# An antibody Fv against a putative ring-cleaving dioxygenase

The starting design is an antibody Fv that sits on a putative ring-cleaving dioxygenase mainly through its VH loops. The structures and every effect on binding described here are computational predictions, not experimental measurements.

Target sequence: MGKVLVPHFGVHLSAPEFAALKQRLNDQNISYVDEPYIRFKGSDFEQETFFIADPAGNILEIKTMKHPEKLFD

Starting design: VH: QVQLKQSGPGLVQPSQSLSITCTVSGFPVALYRIHWVRQSPGKGLEWLGLILPFGDTDYSPAFISRLSISEDNSKSQVFFKMNSLQADDTAIYFCARNMQGKIREGAVYWGQGTSVTVSS VL: DIVMTQSQKFMSTTVGDRVSITCKASQNVNKYVAWYQQKPGQSPKLLIYSASTRNTGVPDRFTGSGSGTDFTLTISNMQSEDLADYFCQQLYDYPSYTFGGGTKLEIK

Predicted complex (target, then binder):
């Protein structure tokens, strides 16, 4: 029997929405699949990302860009 | 039981490429960070790069121009490829995994290592 | 990259001694330092993470301390099986998680 594919869904949030979600997850003691970490620190593409599982087993990749306006340059 | 098994030792001629397969068991590889680290007499332990959940990669700046890490979740495998090897790339190469979800706690599970010799 | 310096490459000791191995970071790494033990022919073994938290199964005689730039691994009541190489690693500066150069414990 081969491995079961794990559903994966990516979501970009504004910085306030991201902070609020992080706070709610921490308040509810929800375990991260991958803890928040910063990529590309100091660059125009600096972002914070974490992974969580929803109750149905879907994996959500949640991120926020420090400079979202740069996505289109 | 979490296990990481690496493909066997390599003899590589200068300027050739190195490929190592890390086959994992006991966890879905797509949900975990897998790190690559090497060890040589002259330089000790060096962190090379990692593959993130669902396949993004980040590399040490010293290796970014010649290193490629990928995975196949259906085979429970992580693939390490490094180009343009020279004599000072002679080392033991390891794959390693953190505890689930923990990104700053070091690697708990290690492959057995793959000895690579680059003939001069 | 953040440089992790283990200034002593070799340290001589005897069974029963207290040994302190130091690791200095070139910039602040908070508490995000791990310590590994490695014996010949083996993969590294995680001893300490987050500067001072012992990994499962690590004896009480291994103690980690420090924060910021100065970190210490202390082995109290040194045992013969503790003769090994010891490495620190910073896990602060993603993605480049650099290691110290290592310290080998030898019998005096």
């Amino acid at each position: 029997m081969g491995k079961v594919l794990v559903p994966h869904f990516g979501v970009h949030l504004s910085a306030p929405e991201f902070a609020a979600l992080k706070q709610r997850l921490n308040d509810q003691n929800i375990s991260y699949v991958d803890e928040p970490y910063i990529r590309f620190k100091g660059s125009d593409f600096e972002q914070e990302t974490f992974f969580i599982a929803d109750p149905a087993g879907n994996i959500l990749e949640i991120k926020t860009m420090k400079h979202p306006e740069k996505l289109f340059d | 039981q979490v296990q990481l098994k690496q493909s066997g030792p390599g003899l590589v001629q200068p300027s050739q490429s190195l490929s190592i397969t890390c086959t994992v068991s006991g966890f879905p590889v797509a949900l975990y960070r897998i790190h690559w680290v090497r060890q040589s007499p002259g330089k000790g332990l060096e962190w090379l790069g990692l593959i993130l959940p669902f396949g993004d990669t980040d590399y040490s700046p010293a290796f970014i121009s010649r290193l490629s890490i990928s995975e196949d979740n259906s085979k429970s495998q992580v693939f390490f490829k490094m180009n343009s090897l020279q004599a000072d790339d002679t080392a033991i190469y390891f794959c390693a995994r953190n505890m689930q979800g923990k990104i700053r706690e070091g690697a708990v599970y290690w492959g057995q290592g793959t000895s690579v010799t680059v003939s001069s | 990259d953040i440089v992790m310096t283990q200034s002593q490459k070799f340290m001589s000791t005897t069974v029963g001694d207290r040994v302190s191995i130091t690791c200095k970071a070139s910039q602040n790494v908070n508490k995000y330092v791990a310590w590994y033990q490695q014996k010949p022919g083996q993969s590294p073994k995680l001893l300490i993470y987050s500067a001072s938290t012992r990994n499962t199964g690590v004896p009480d005689r291994f103690t980690g301390s420090g924060s910021g730039t100065d970190f210490t691994l202390t082995i109290s009541n040194m045992q013969s099986e503790d003769l090994a190489d010891y490495f620190c690693q910073q896990l602060y500066d993603y993605p480049s998680y650099t290691f110290g150069g290592g310290t080998k414990l030898e019998i005096k």

Numbering runs sequentially along each chain and follows no antibody convention. Binder residues carry a VH or VL label.

Much of the site lies where a target loop runs into a strand, from Asp34 to Arg39. VH Arg33 pairs with target Asp34, CDR-H3 holds target Glu35, and VH Asp56 and Asp58 meet target Arg39. Between these charges, target Tyr37 is surrounded by VH Arg33, Leu52 and Ile103 and by VL Tyr94. Nearby, VH Leu31, Pro53 and Phe54 cover a largely nonpolar patch formed by target His8, Phe51 and Ile59.

## The charged residues and the nonpolar patch

Round 1 makes VH Arg33Lys in CDR-H1, and the calculation strongly disfavors it. Arginine forms a salt bridge with target Asp34 and rests against both that residue and target Tyr37. With lysine, the complex cannot be modelled with confidence. The charge is retained, so the site probably depends on arginine's reach or its flat guanidinium group. The starting design remains the current lead.

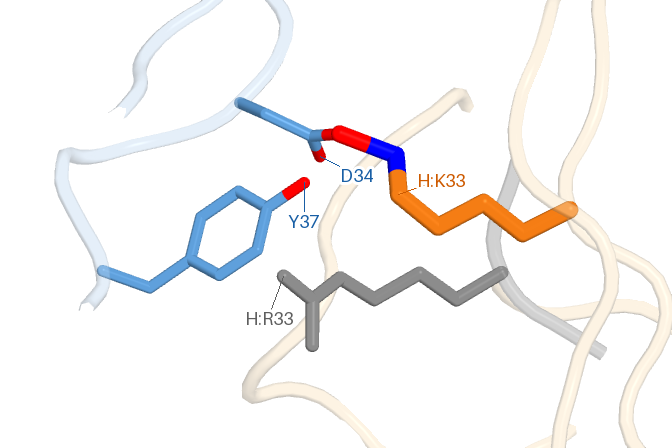
VH Arg33Lys beside target Asp34 and Tyr37, with the old side chain in gray, the new one in orange and target residues in blue. These views use one predicted model apiece and draw its polar contacts as dashes; a bond that most other predictions lack is treated as absent in the text.

Round 2 tries VH Glu105His in CDR-H3, which leaves predicted binding about the same. Neither side chain makes a steady contact with the target, consistent with the lack of effect. The glutamate stays.

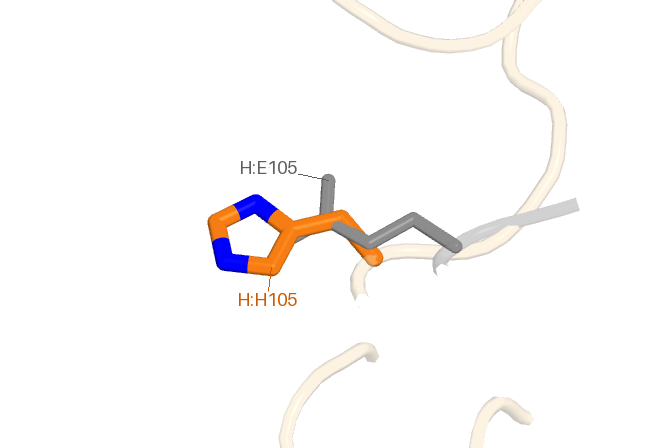
VH Glu105His, with no target residue close enough to draw.

In round 3, VH Phe54Ile in CDR-H2 underperforms in silico. The phenyl ring lies against target His8, Phe51 and Ile59, whereas the mutant has no reliable placement. Isoleucine is also hydrophobic, but its smaller, branched side chain presumably cannot cover the patch as a broad ring does.

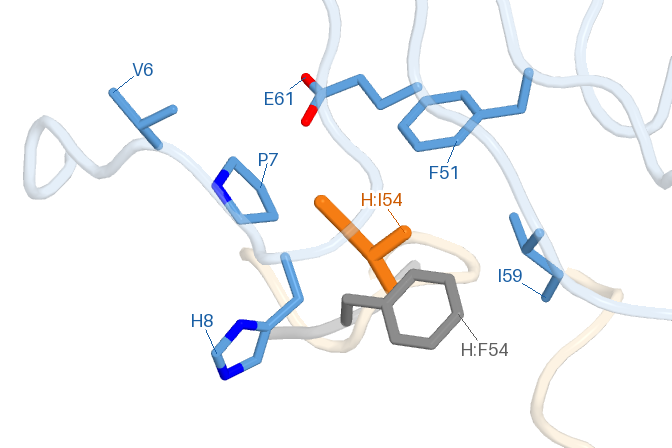
VH Phe54Ile among target Val6, Pro7, His8, Phe51, Ile59 and Glu61.

Round 4 tests VH Arg33Asn, and the mutant is predicted to bind far more weakly. Asparagine is short and neutral, so it cannot reproduce the salt bridge to target Asp34, and no trustworthy pose emerges. Taken with the lysine result, this suggests that the particular fit of arginine against target Asp34 and Tyr37 matters.

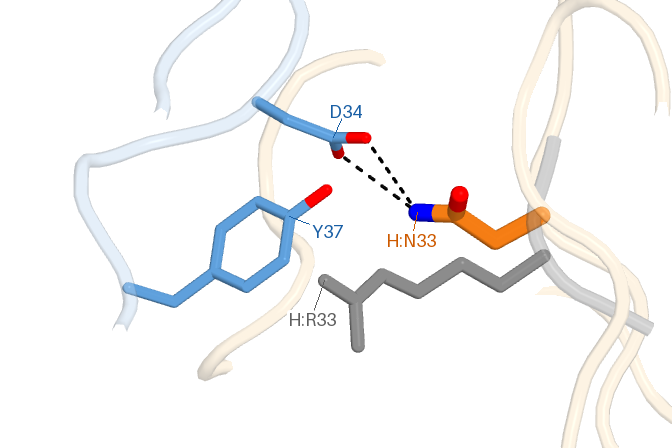
VH Arg33Asn beside target Asp34 and Tyr37.

VH Asp58Gly, the CDR-H2 mutation of round 5, is disfavored by the calculation. It removes a carboxylate that pairs with target Arg39, and glycine may also loosen the backbone. Either could contribute, but the mutant's position is too uncertain to say. The current lead is still the starting design.

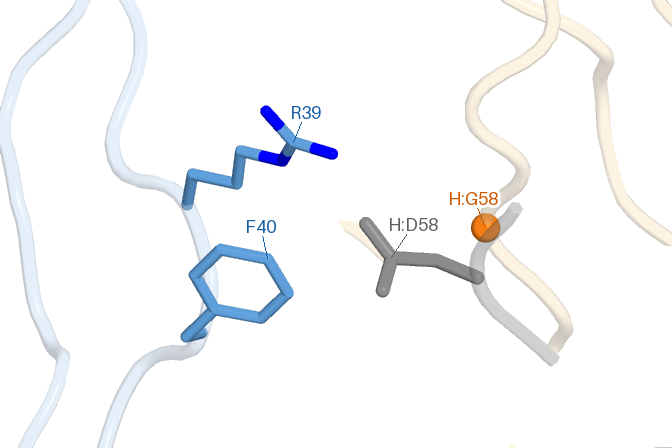
VH Asp58Gly near target Arg39 and Phe40.

## The target loops at Val6 and Glu35

Round 6 introduces VH Ala30Val in CDR-H1, and this design is predicted to bind more tightly. Alanine has no persistent contact, while valine reaches target Val6. Its extra methyl groups probably extend the hydrophobic contact at the edge of the nonpolar patch. This becomes the current lead, and VH Val30 is carried forward.

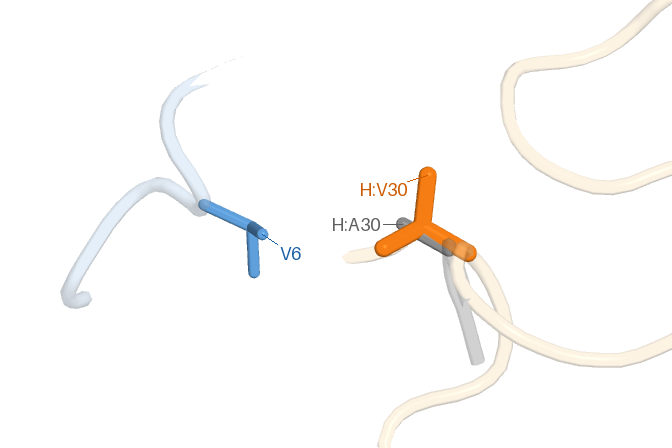
VH Ala30Val next to target Val6.

Round 7 makes VH Ile103Arg in CDR-H3, which underperforms the current lead in silico. Isoleucine lies against target Glu35 and Tyr37 and hydrogen-bonds to that glutamate through its own backbone. Arginine keeps all of this, and also touches target Pro36 and bonds to its backbone. However, VH Glu105 now sits close to target Glu35. That repulsion, or the cost of ordering a long charged side chain, may outweigh the additions. The mutation is dropped.

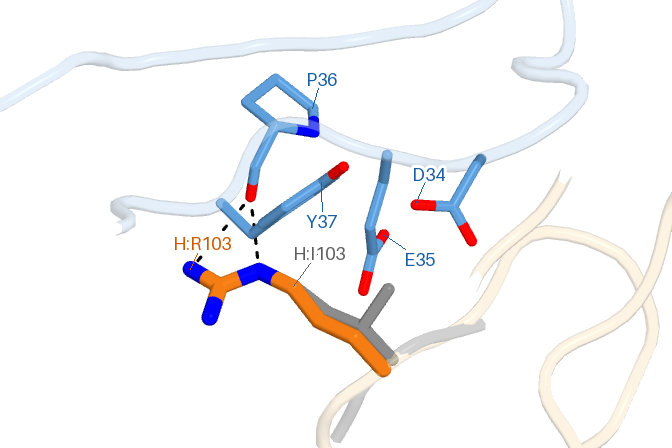
VH Ile103Arg along target Asp34, Glu35, Pro36 and Tyr37.

In round 8, VH Gly101Lys is heavily disfavored by the calculation. The glycine makes a backbone-to-backbone hydrogen bond with target Glu35, and the lysine variant yields no dependable model of the complex. Such a close approach probably leaves little room for a long side chain, or needs a backbone shape that glycine adopts most easily.

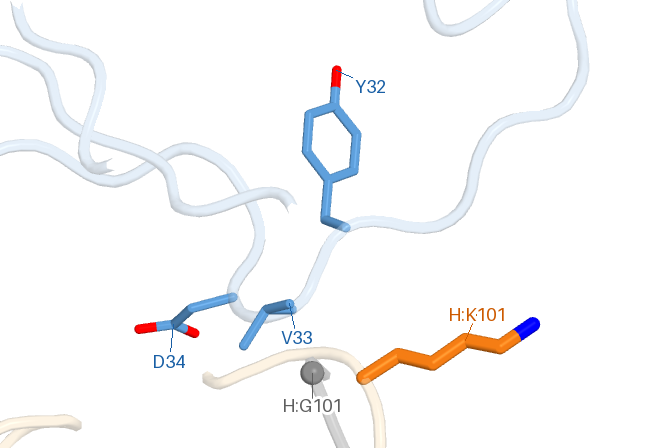
VH Gly101Lys near target Tyr32, Val33 and Asp34.

## Around target Asp34 and Tyr37

Round 9 tests VH Leu52Pro in CDR-H2, and predicted binding weakens. In the current lead, leucine rests on target Tyr37 and Arg39, while proline only grazes the tyrosine. VH Asp56 gains a backbone hydrogen bond to target Arg39 and is no longer close to the like charge of target Glu61, but these changes apparently do not repay the lost packing.

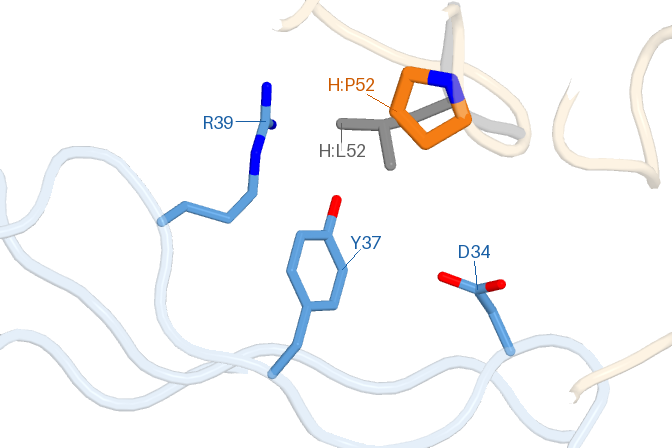
VH Leu52Pro with target Asp34, Tyr37 and Arg39.

With VH Pro53Val in round 10, the calculation shows no clear preference. Valine touches target Asp34 and Phe51 just as proline does. VH Leu31 shifts from target Ile59 to target Val6, and VH Asp56 again loses its close approach to target Glu61. Either compact nonpolar residue seems to serve, and the current lead keeps proline.

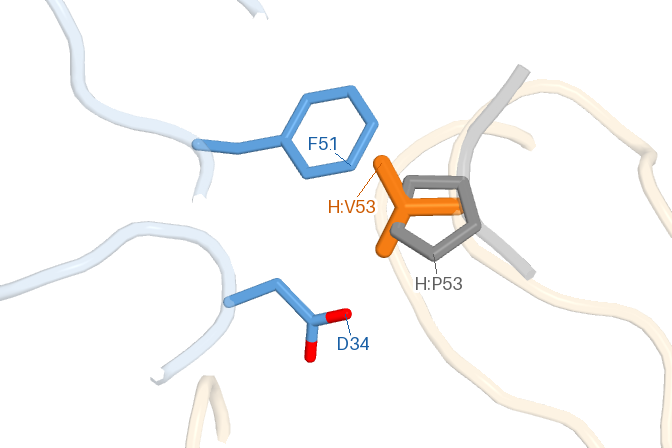
VH Pro53Val with target Asp34 and Phe51.

Round 11 brings VH Leu52Tyr, which outperforms the current lead in silico. The partners are still target Tyr37 and Arg39, so their identity alone does not explain the gain. An aromatic ring plausibly offers a broader face to the target's phenol and guanidinium groups, which also fits the loss with the smaller proline. VH Tyr52 joins Val30 in the current lead.

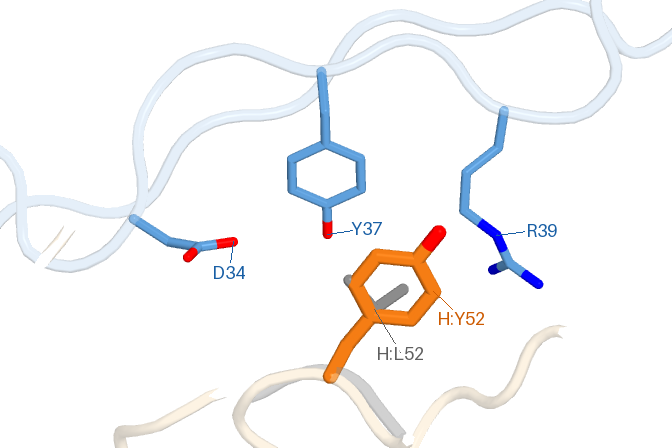
VH Leu52Tyr with target Asp34, Tyr37 and Arg39.

In round 12, VH Ile103His is favored by the calculation. Histidine gives up isoleucine's contact with target Tyr37, stays against target Glu35, and hydrogen-bonds to the backbone of target Glu35 and Pro36. Elsewhere, VH Lys102 now packs against target Glu35, and VL Tyr94 against target Ile38.

Arginine also bonds to the target Pro36 backbone, so that bond is not a sufficient explanation. The more compact histidine may fit the loop better, letting its neighbors settle without bringing like charges together. VH His103 is carried forward in the current lead.

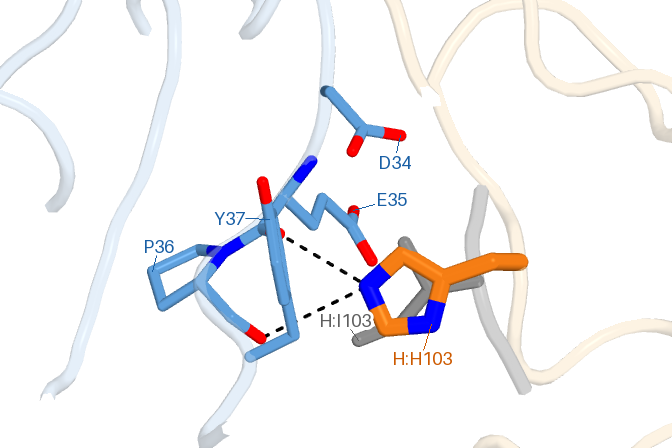
VH Ile103His along target Asp34, Glu35, Pro36 and Tyr37.

## The rim of CDR-H2 and CDR-H1

Round 13 tries VH Thr57Gln, and predicted binding is essentially unchanged. Both residues hydrogen-bond to target Arg39 through their main chain, which probably explains why the swap matters so little. Threonine is retained.

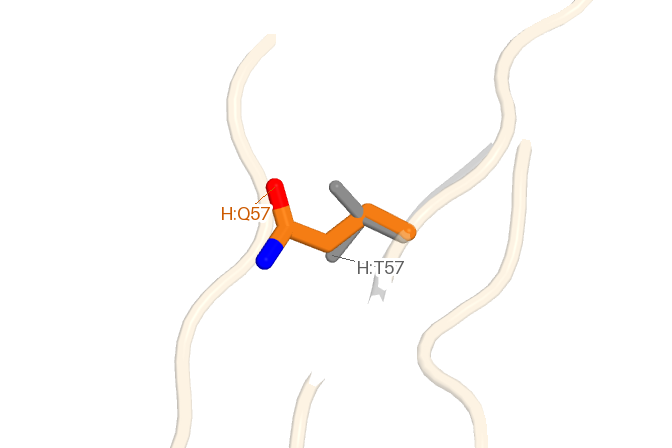
VH Thr57Gln, with no target residue near enough to be shown.

VH Pro28Asp, in round 14, performs on a par with the current lead in silico. Proline has no steady contact, whereas aspartate forms a salt bridge with Lys3 in a target helix. An ion pair at the rim competes with water and may bring little net benefit. The mutation is not kept.

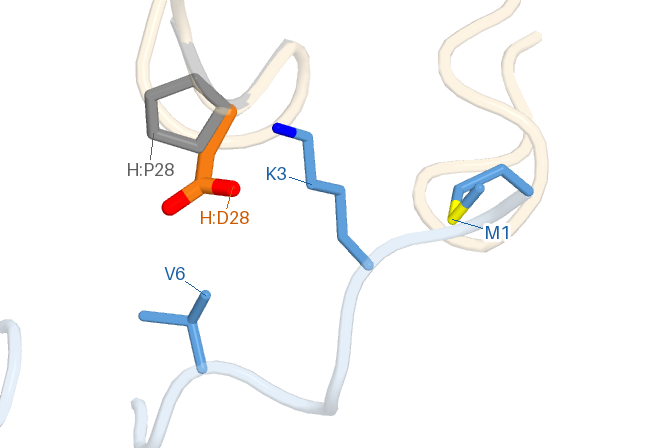
VH Pro28Asp near target Met1, Lys3 and Val6.

Round 15 makes VH Phe27Leu, and the variant is predicted to bind more weakly. Neither residue consistently touches the target, yet VH Lys102 loses its packing against target Glu35. The effect looks indirect: the phenylalanine may support the shape of the VH loops, though the contacts do not establish this.

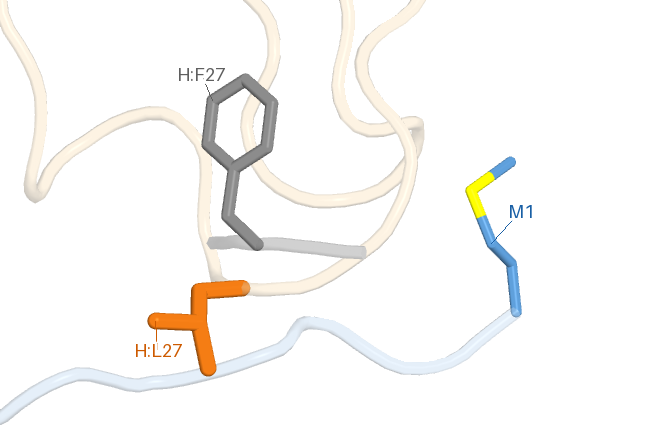
VH Phe27Leu near target Met1.

## The interface as a whole

The best design is the one from round 12, carrying VH Ala30Val, Leu52Tyr and Ile103His. It is predicted to bind far more tightly than the starting design, and its interface is modelled with confidence.

Final design: VH: QVQLKQSGPGLVQPSQSLSITCTVSGFPVVLYRIHWVRQSPGKGLEWLGLIYPFGDTDYSPAFISRLSISEDNSKSQVFFKMNSLQADDTAIYFCARNMQGKHREGAVYWGQGTSVTVSS VL: DIVMTQSQKFMSTTVGDRVSITCKASQNVNKYVAWYQQKPGQSPKLLIYSASTRNTGVPDRFTGSGSGTDFTLTISNMQSEDLADYFCQQLYDYPSYTFGGGTKLEIK

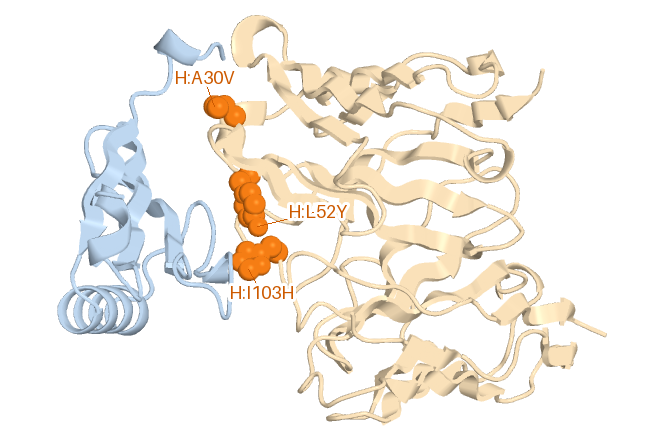
The whole final complex, with the target in pale blue, the binder in pale orange and side chains that differ from the start as orange spheres.

The predictions favor a binder that matches the target's Asp34 to Arg39 stretch in both charge and shape. That means arginine at VH 33 for target Asp34 and Tyr37, an acidic side chain at VH 58 for target Arg39, and a broad tyrosine ring at VH 52 against target Tyr37 and Arg39. Along target Glu35 and Pro36, they favor glycine at VH 101 and a compact, hydrogen-bonding histidine at VH 103. VH Lys102 and VL Tyr94 also contact this stretch, although neither is tested by mutation.

On the nonpolar patch, the predictions favor an aromatic ring at VH 54, valine at VH 30 to reach target Val6, and either proline or valine at VH 53. Swaps at VH 28, 57 and 105 make little computed difference, even when one adds a salt bridge. The changes to avoid, by these calculations, are replacing VH Arg33 even with lysine, stripping the acid from VH 58, shrinking VH 52 or 54, putting long basic side chains at VH 101 or 103, and trading the ring of VH Phe27 for leucine.